Scientist: How does the starting design sit on its target, an HTH tetR-type domain-containing protein from Actinomycetota?

The target sequence is: MSTRPGRTPGPRRPAGTPVGPDEVRRAVLEAAALLFAERGVDAVSLRDIAAQAGVHLALIPRYLGSRDELVIAVFDHLSDRVAQAVMDNPLSGQGFTPDTVMGQWVRVAGALAISGRIREKRSDFNPVTAMAATLAEGYGLDELSARVRATQIVAAALGWRIFEDYLLEAGDLQDVPLQDLRDDLAHSARRLGATPWPSPPNPTPRHDQRSS

The starting minibinder, 73 residues long, is: SRKRRILAIAMLALMIFIEFFRSADDDDDDRKILKIFFKYLKEALKKLLEADDDDDDDIKRFEDYLDDALDDD

Predicted complex (target, then binder):
């Protein structure tokens, strides 16, 4: 009677290690979404993703396929995550930084659009179409004016929210209250959205520098 | 996942619109524009419901948020 039954289970995985295909897939997709949003898709290797996810590199092609298939899977995963956030608490915890679901979604969607790997159906809802319809009805803009202004407003919103930290640094604006800058941009966007295209002529430079 | 992609786009559109059209001054004209935008957003959500009933709870929660945000003063 020299050994005791049941004294020690076999080796265990470290706590928090993903186990099984579904948990590995989710961990990889979440790690990739974060890294893609922080660094850009092209700057992230499969080895970086494996390290972040806490999985062996070999599992990524096994469960996620090629790099191109992985990027599409990340986009689908993020779309599901945005839908789930609406269910749980609409807009709660939403933001555009790389650590948020919407911030990750926008950056991955942008990368796919730039590479030509997303094509919108003409009937699909998009923010430009909804904005244009709103401007046409609310401000009485003709259809072309509404489409031009909606496009300009959406471009400004995306540019500001995605590149805000860079733009504040580039413009040496870190000491300006951020909410004041955002409020002014919103005010300018509302004026733009109420203005038919093309815009009125710019103000003439001061005449007193060259007398008539 | 097309339905979920469209819902994510609708959420993005809402976040953009609120950022630019929620006036600090609570202007009546801004409230009109917000109501019109919510009308078009609700129309898009209804079309999505007609195409697929499997995710009705997600879409209904989003519609409820829009209705609550439009509550009269």
């Amino acid at each position: 009677m020299s050994t005791r039954p049941g004294r020690t289970p076999g080796p265990r995985r470290p706590a928090g290690t993903p186990v099984g295909p579904d948990e590995v897939r989710r961990a990889v997709l979440e790690a990739a979404a974060l890294l893609f949003a922080e660094r850009g898709v092209d700057a992230v290797s499969l080895r970086d993703i494996a390290a972040q996810a806490g999985v062996h590199l070999a599992l990524i092609p096994r469960y996620l396929g090629s790099r191109d298939e992985l990027v599409i899977a990340v986009f689908d995963h993020l779309s599901d995550r945005v839908a789930q956030a609406v269910m749980d608490n609409p807009l709660s915890g939403q933001g555009f930084t790389p650590d948020t679901v919407m911030g990750q979604w926008v950056r991955v969607a942008g990368a796919l659009a730039i590479s030509g790997r997303i094509r919108e159906k003409r009937s699909d809802f998009n923010p430009v179409t909804a904005m244009a319809a709103t401007l046409a009805e609310g401000y009485g803009l003709d259809e072309l004016s509404a489409r031009v202004r909606a496009t300009q407003i959406v471009a400004a919103a995306l540019g500001w929210r995605i590149f805000e930290d860079y733009l504040l640094e580039a413009g040496d604006l870190q000491d300006v209250p951020l909410q004041d800058l955002r409020d002014d941009l919103a005010h300018s966007a509302r004026r733009l959205g109420a203005t038919p295209w093309p815009s009125p002529p710019n103000p003439t430079p001061r005449h007193d520098q060259r007398s008539s | 996942s097309r339905k979920r992609r469209i819902l994510a786009i609708a959420m993005l559109a809402l976040m953009i619109f609120i950022e630019f059209f929620r006036s600090a001054d609570d202007d009546d004209d801004d409230r009109k524009i917000l109501k019109i935008f919510f009308k078009y957003l609700k129309e898009a959500l209804k079309k999505l419901l007609e195409a697929d009933d499997d995710d009705d709870d997600d879409i209904k929660r989003f519609e409820d948020y829009l209705d609550d945000a439009l509550d009269d003063d």

Colleague: The structures, and every verdict on whether binding strengthens, weakens or holds, are computed rather than measured. The binder uses three helices. Helix 1 lays I9, M11, L12, I16 and F20 along a hydrophobic surface that includes the target's F96, M102, W105, P127 and A157. Helix 2 covers the target's F125 and the stretch from A130 to Y139, while helix 3 rests against its V86, M87 and P90. Salt bridges include binder D30 with target R190 and binder K39 with target E137.

Scientist: What do the binder substitutions L12E and Y40D do?

Colleague: They are expected to reduce affinity, so the start remains the running best. On helix 1, L12 sits among the target's F96, M102, V106 and L158; glutamate trades these for W105 and a salt bridge with R161. On helix 2, Y40 hydrogen-bonds to target E137, whereas aspartate bonds to T134 and puts a negative charge near E137. Lost hydrophobic contact and charge repulsion could both contribute.

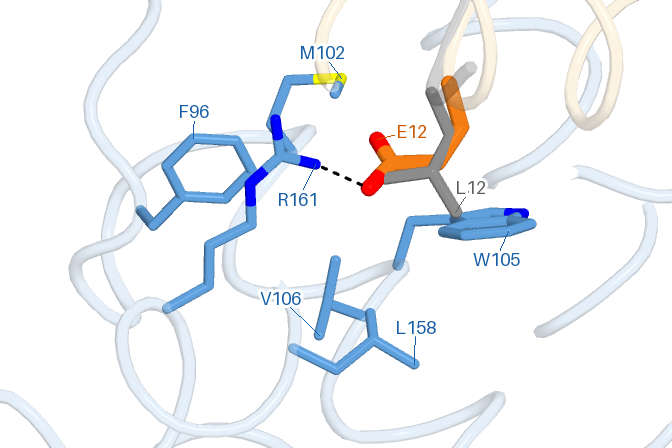
Binder L12E is shown with the old side chain gray, the new one orange, and target residues including F96, W105 and R161 blue. Dashes in these pictures mark polar contacts in a single prediction; the description keeps to bonds found in a majority of the models.

Scientist: How about A8Y with F17N, both on helix 1?

Colleague: This variant is expected to reduce affinity sharply. The small A8 fits against the target's V82 and W105, but tyrosine meets F75 instead, and the whole binder shifts. Asparagine at 17 keeps target M131 and loses T134. The shift suggests that tyrosine is too bulky for the alanine's place, though its effect is not isolated.

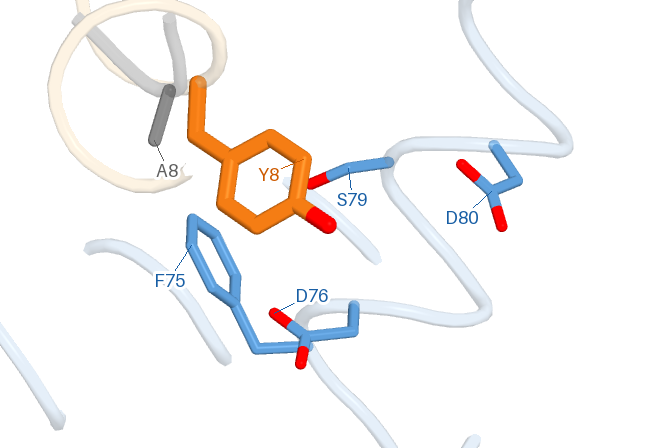
A8Y is shown near target F75, D76, S79 and D80, with the old binder laid onto the new pose.

Scientist: And F21N, S23E and I36N together?

Colleague: The expected result is reduced affinity. F21, at the end of helix 1, lies against the target's M131 and R190, while asparagine only grazes R190. In the following loop, E23 brings its charge close to the similarly charged target D183. On helix 2, N36 loses the isoleucine's contact with target T134, and binder K39 and Y40 lose their polar bonds to E137. Any of these could matter.

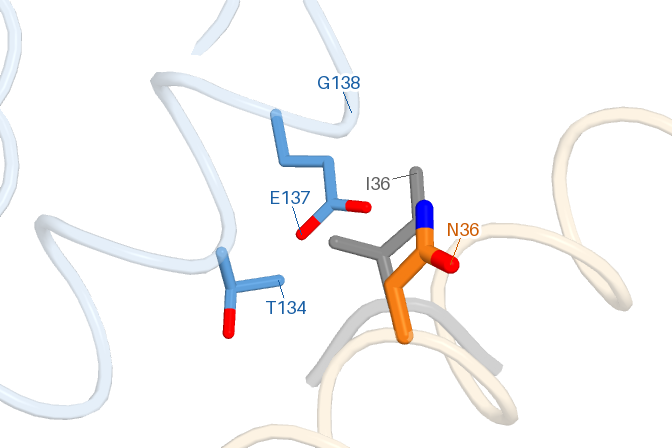
I36N is shown with target T134, E137 and G138.

Scientist: What happens with R2Y, L12I and M15Q?

Colleague: Affinity is expected to stay about the same, and the variant is not kept. Y2 replaces a salt bridge to target D124 with a hydrogen bond. I12 still offers a hydrophobic side chain, now to the target's M102 and W105, and Q15 hydrogen-bonds to the backbone of target P90. These may be roughly even trades along helix 1.

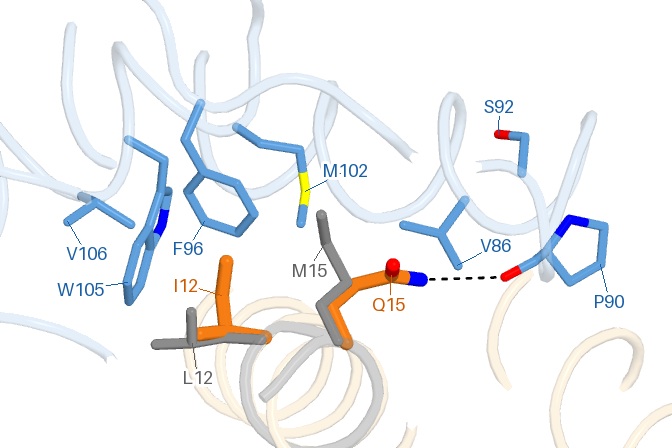
L12I and M15Q appear among target P90, F96, M102 and W105.

Scientist: What about A10N and I16M?

Colleague: That pair is expected to reduce affinity. A10 rests against target F125, whereas asparagine makes only glancing contact with F125 and N126. M16 meets the same target residues as isoleucine, A157 and L158, but nearby binder M11 and L12 lose target M102. Helix 1 may fit less snugly, although the contacts give no clear cause.

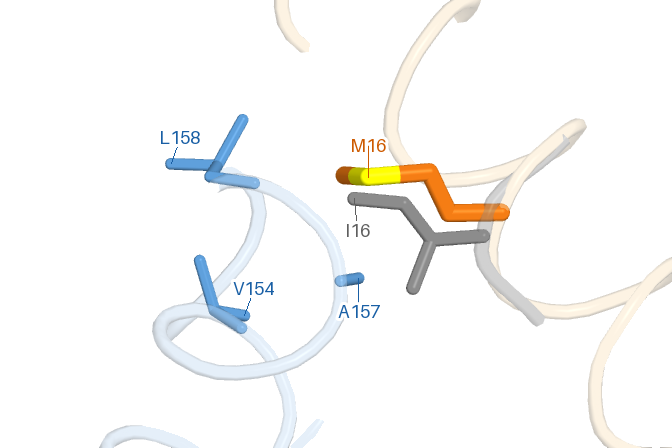
I16M is drawn beside target V154, A157 and L158.

Scientist: How does F17M fare with I33D?

Colleague: Reduced affinity is expected here too. M17 retains the target's M131 and T134. On helix 2, however, I33 lies against target G138 and Y139, which aspartate hardly reaches, and binder D30 loses its salt bridge to target R190. A short, charged side chain probably covers this patch poorly.

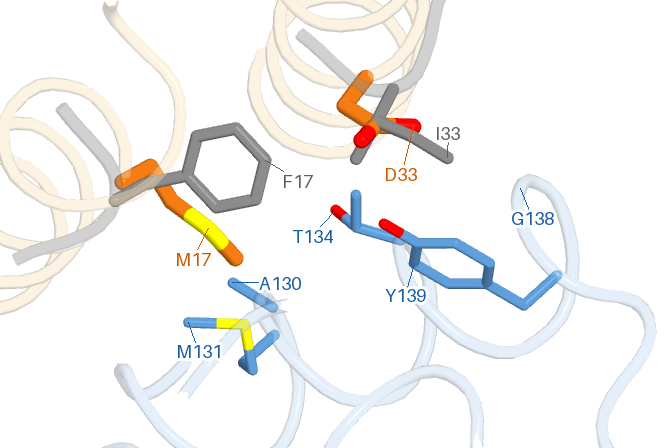
F17M and I33D are shown with target M131, T134, G138 and Y139.

Scientist: And M15D with I33M?

Colleague: Together they are expected to enhance affinity, and this variant becomes the running best. D15, on helix 1, keeps contact with target F96 and adds a salt bridge to R161. M33 retains target G138 and Y139 and also reaches T134, while binder F21 gains Y139. Either the charge pairing or the longer hydrophobic side chain could outweigh the loss of binder D30's salt bridge.

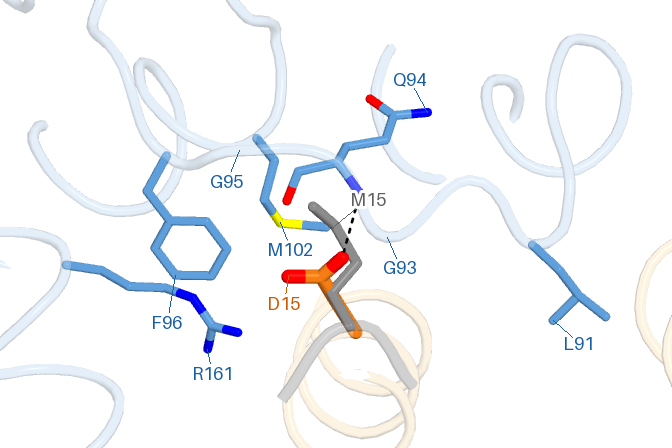
M15D is shown with target residues including F96, M102 and R161.

Scientist: On that background, what do F21S and L41K do?

Colleague: They are expected to reduce affinity greatly. The binder can no longer be placed reliably, so its new contacts are unknown. In the running best, F21 nestles among the target's M131, L135, Y139 and R190, and L41 on helix 2 touches target F125. A small polar residue and a charged one presumably cannot replace that hydrophobic contact.

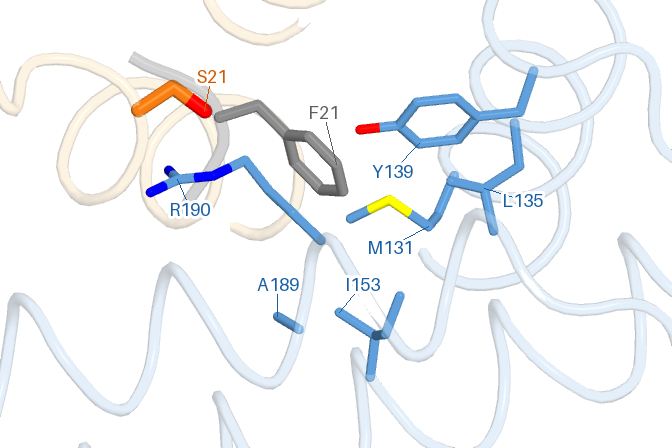
The F21S site is shown with target M131, L135, Y139 and R190.

Scientist: What about F21R with F62Y?

Colleague: This combination is expected to reduce affinity. Arginine gives up the ring's contacts with target M131, L135 and Y139 and merely brushes R190, itself positively charged. On helix 3, Y62 touches target M87 where phenylalanine touches V86. The vacated site at 21 is a plausible cause, but the tyrosine may contribute.

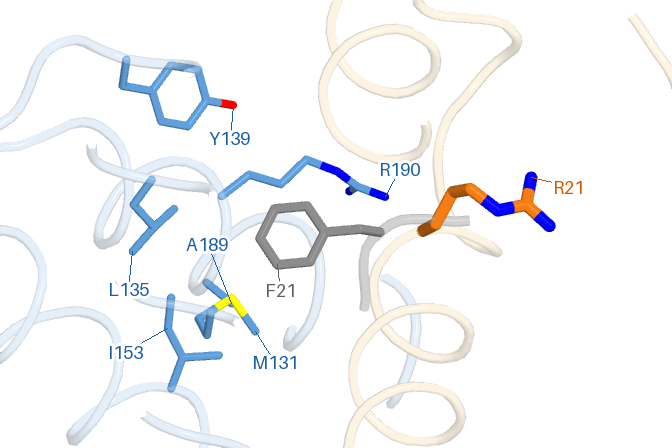
F21R is drawn with target M131, L135, Y139 and R190.

Scientist: And K39Y with F62D?

Colleague: A large reduction in affinity is expected, with no dependable binding arrangement to inspect. Tyrosine cannot reproduce K39's salt bridge to target E137, and aspartate puts a charge where F62 meets the nonpolar target V86. Losing that phenylalanine might also unsettle the binder's own fold, though that is conjecture.

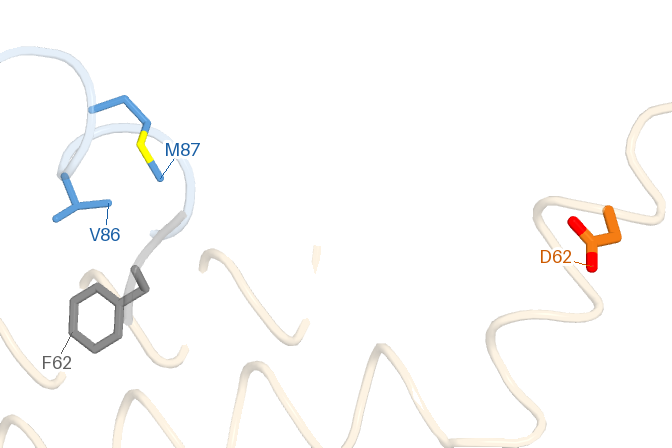
F62D is shown near target V86 and M87, with the variant laid onto the earlier design's pose.

Scientist: What comes of Y40V and Y65I?

Colleague: Expected affinity is essentially unchanged, so the running best stands. V40 keeps the target's A130 and A133 but loses T134 and the hydrogen bond to E137. On helix 3, I65 touches target M87 and P90 without the tyrosine's hydrogen bond to the P90 backbone. Neither bond seems essential when some hydrophobic contact remains.

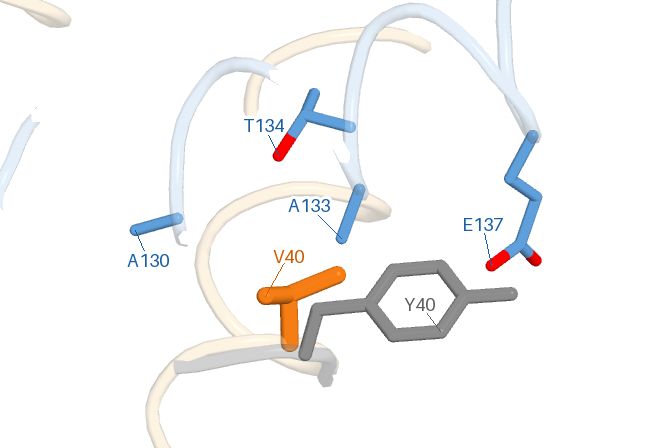
Y40V appears beside target A130, A133, T134 and E137.

Scientist: How about A13T and K39R?

Colleague: These are expected to leave affinity about where it is, and the variant is set aside. On helix 1, T13 adds target F125 to the alanine's contact with P127. R39 preserves the salt bridge to target E137. Elsewhere, binder D30 regains target R190 while binder Y40 loses packing against target E137, so gains and losses may cancel.

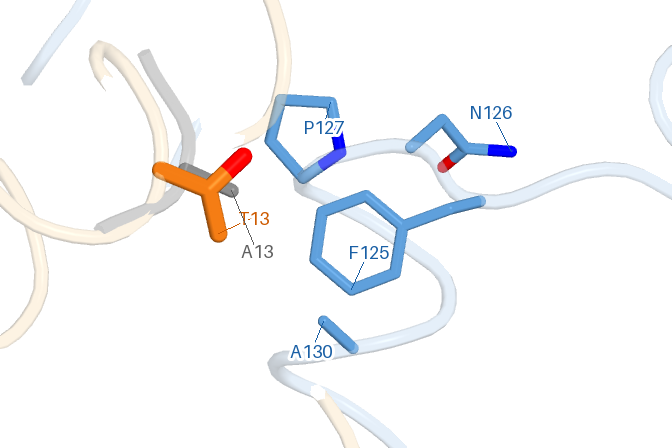
A13T is shown with target F125, N126, P127 and A130.

Scientist: And A13T paired with I6F?

Colleague: This pairing is expected to enhance affinity, and both substitutions join the running best. I6 scarcely reaches target F125, whereas phenylalanine sits against it, as do T13 and binder F37. Binder D30 again regains its salt bridge. Since A13T brings no net gain alongside K39R, the added aromatic contact is a likely contributor, but I6F is never seen alone.

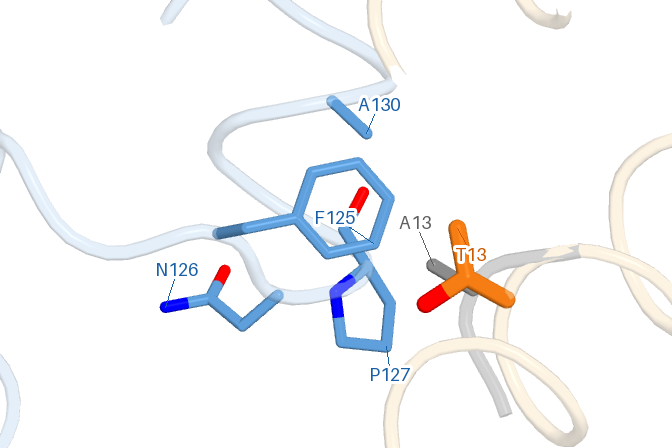
A13T is drawn in this variant beside target F125, N126, P127 and A130.

Scientist: What do L12Q and R22M do?

Colleague: They are expected to reduce affinity. Glutamine keeps the target's W105 and P127 but loses the leucine's contacts with F96 and L158. Binder R22, in a loop, only skims target L91, and methionine finds no lasting partner. That points toward position 12, where a hydrophobic preference would also fit the glutamate and isoleucine variants.

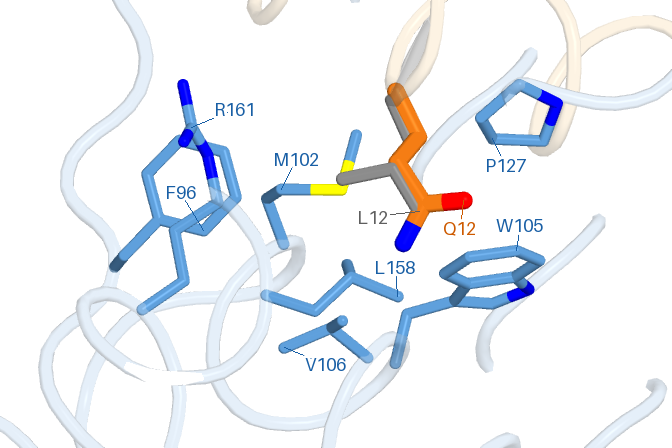
L12Q is shown among target F96, W105, P127 and L158.

Scientist: What about M11L, F20I and A44H?

Colleague: Enhanced affinity is expected, and all three are carried forward. L11 keeps target V82 and V86 but loses Q94 and M102. I20 retains target A189 and the backbone hydrogen bond to R190, giving up the ring's other contacts. On helix 2, H44 touches target F125 as alanine does, and binder Y40 trades target E137 for F125 and T129. Fuller coverage of F125 may help, but the contacts do not readily explain the gain.

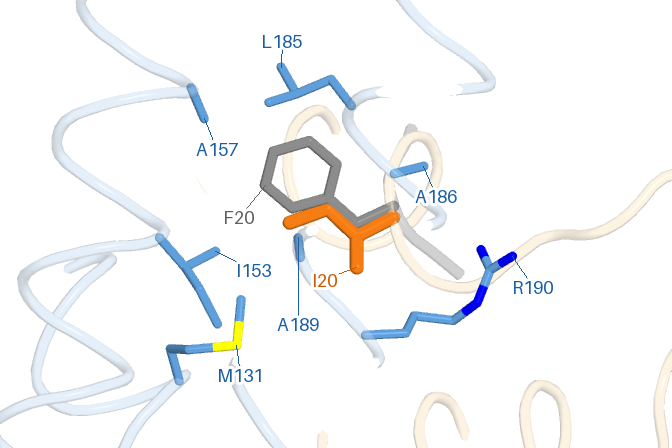
F20I is shown with target residues including I153, A157, A189 and R190.

Scientist: How do F17V, R22G and E43K fare?

Colleague: No appreciable change in affinity is expected, and they are not kept. Valine loses F17's contacts with target A130 and T134 and only grazes M131. Neither G22 nor K43 engages the target steadily. The ring at 17 thus seems dispensable in this background, despite its place in the interface.

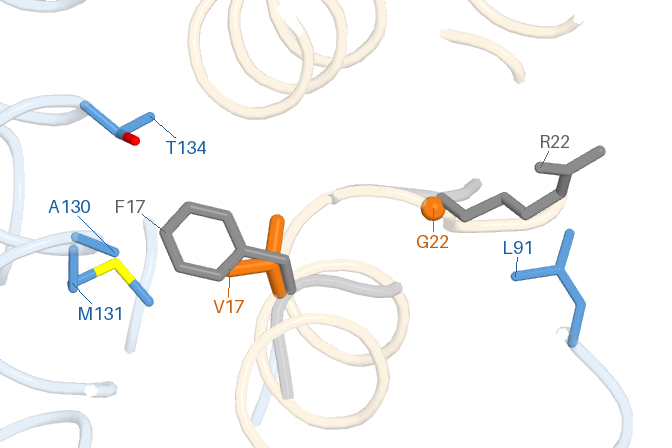
F17V and R22G appear with target L91, A130, M131 and T134.

Scientist: And F21M with F37Y?

Colleague: This variant is expected to reduce affinity. Methionine, although hydrophobic, loses target M131 and Y139 and hardly meets R190. On helix 2, Y37 loses the phenylalanine's contact with target F125 and loosens that with A130. Binder T13 also parts from target F125 and P127. Both sites may depend on side-chain shape as well as hydrophobicity.

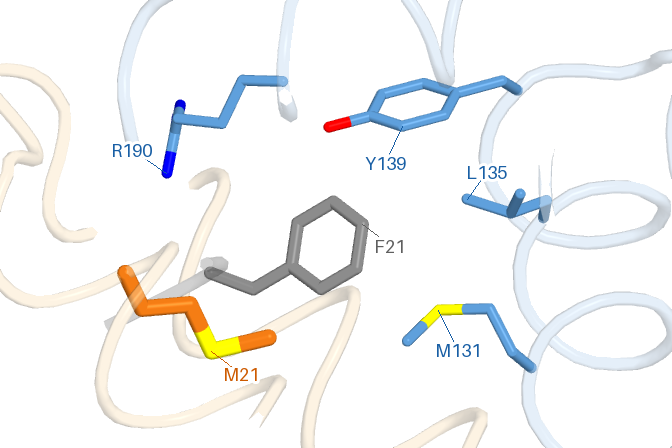
F21M is drawn beside target M131, L135, Y139 and R190.

Scientist: Which design is best overall?

Colleague: The one carrying I6F, M11L, A13T, M15D, F20I, I33M and A44H. Together these are expected to enhance affinity greatly over the start, and the interface is predicted with confidence.

Its sequence is: SRKRRFLAIALLTLDIFIEIFRSADDDDDDRKMLKIFFKYLKEHLKKLLEADDDDDDDIKRFEDYLDDALDDD

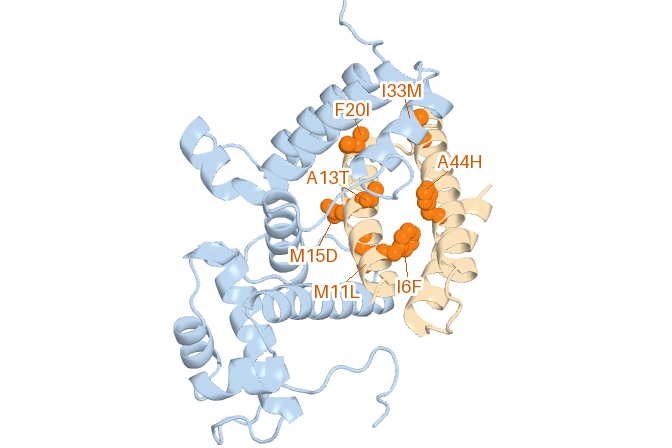
The final complex shows the target in pale blue and the binder in pale orange, with side chains that differ from the start as orange spheres.

Scientist: So what does this target want from a binder?

Colleague: The substitutions come in groups, so single-position preferences are inferences. The predictions favor a largely hydrophobic helix 1, with a small residue at 8, leucine or isoleucine at 12 near target W105, and phenylalanine at 21 against target M131, Y139 and R190. They favor surrounding target F125, here with binder F6, I9, T13, F37, Y40, L41 and H44. They also favor aspartate at 15, facing target R161, together with methionine at 33 over target G138 and Y139. Smaller hydrophobic side chains appear acceptable at 17, 20 and 40.

The things to avoid, by these predictions, are bulk at 8, polar or charged residues at 12, aspartate at 33, 40 or 62, lysine at 41, and replacing F21. Added charge seems best placed where it meets an opposite charge while the main hydrophobic contacts stay intact.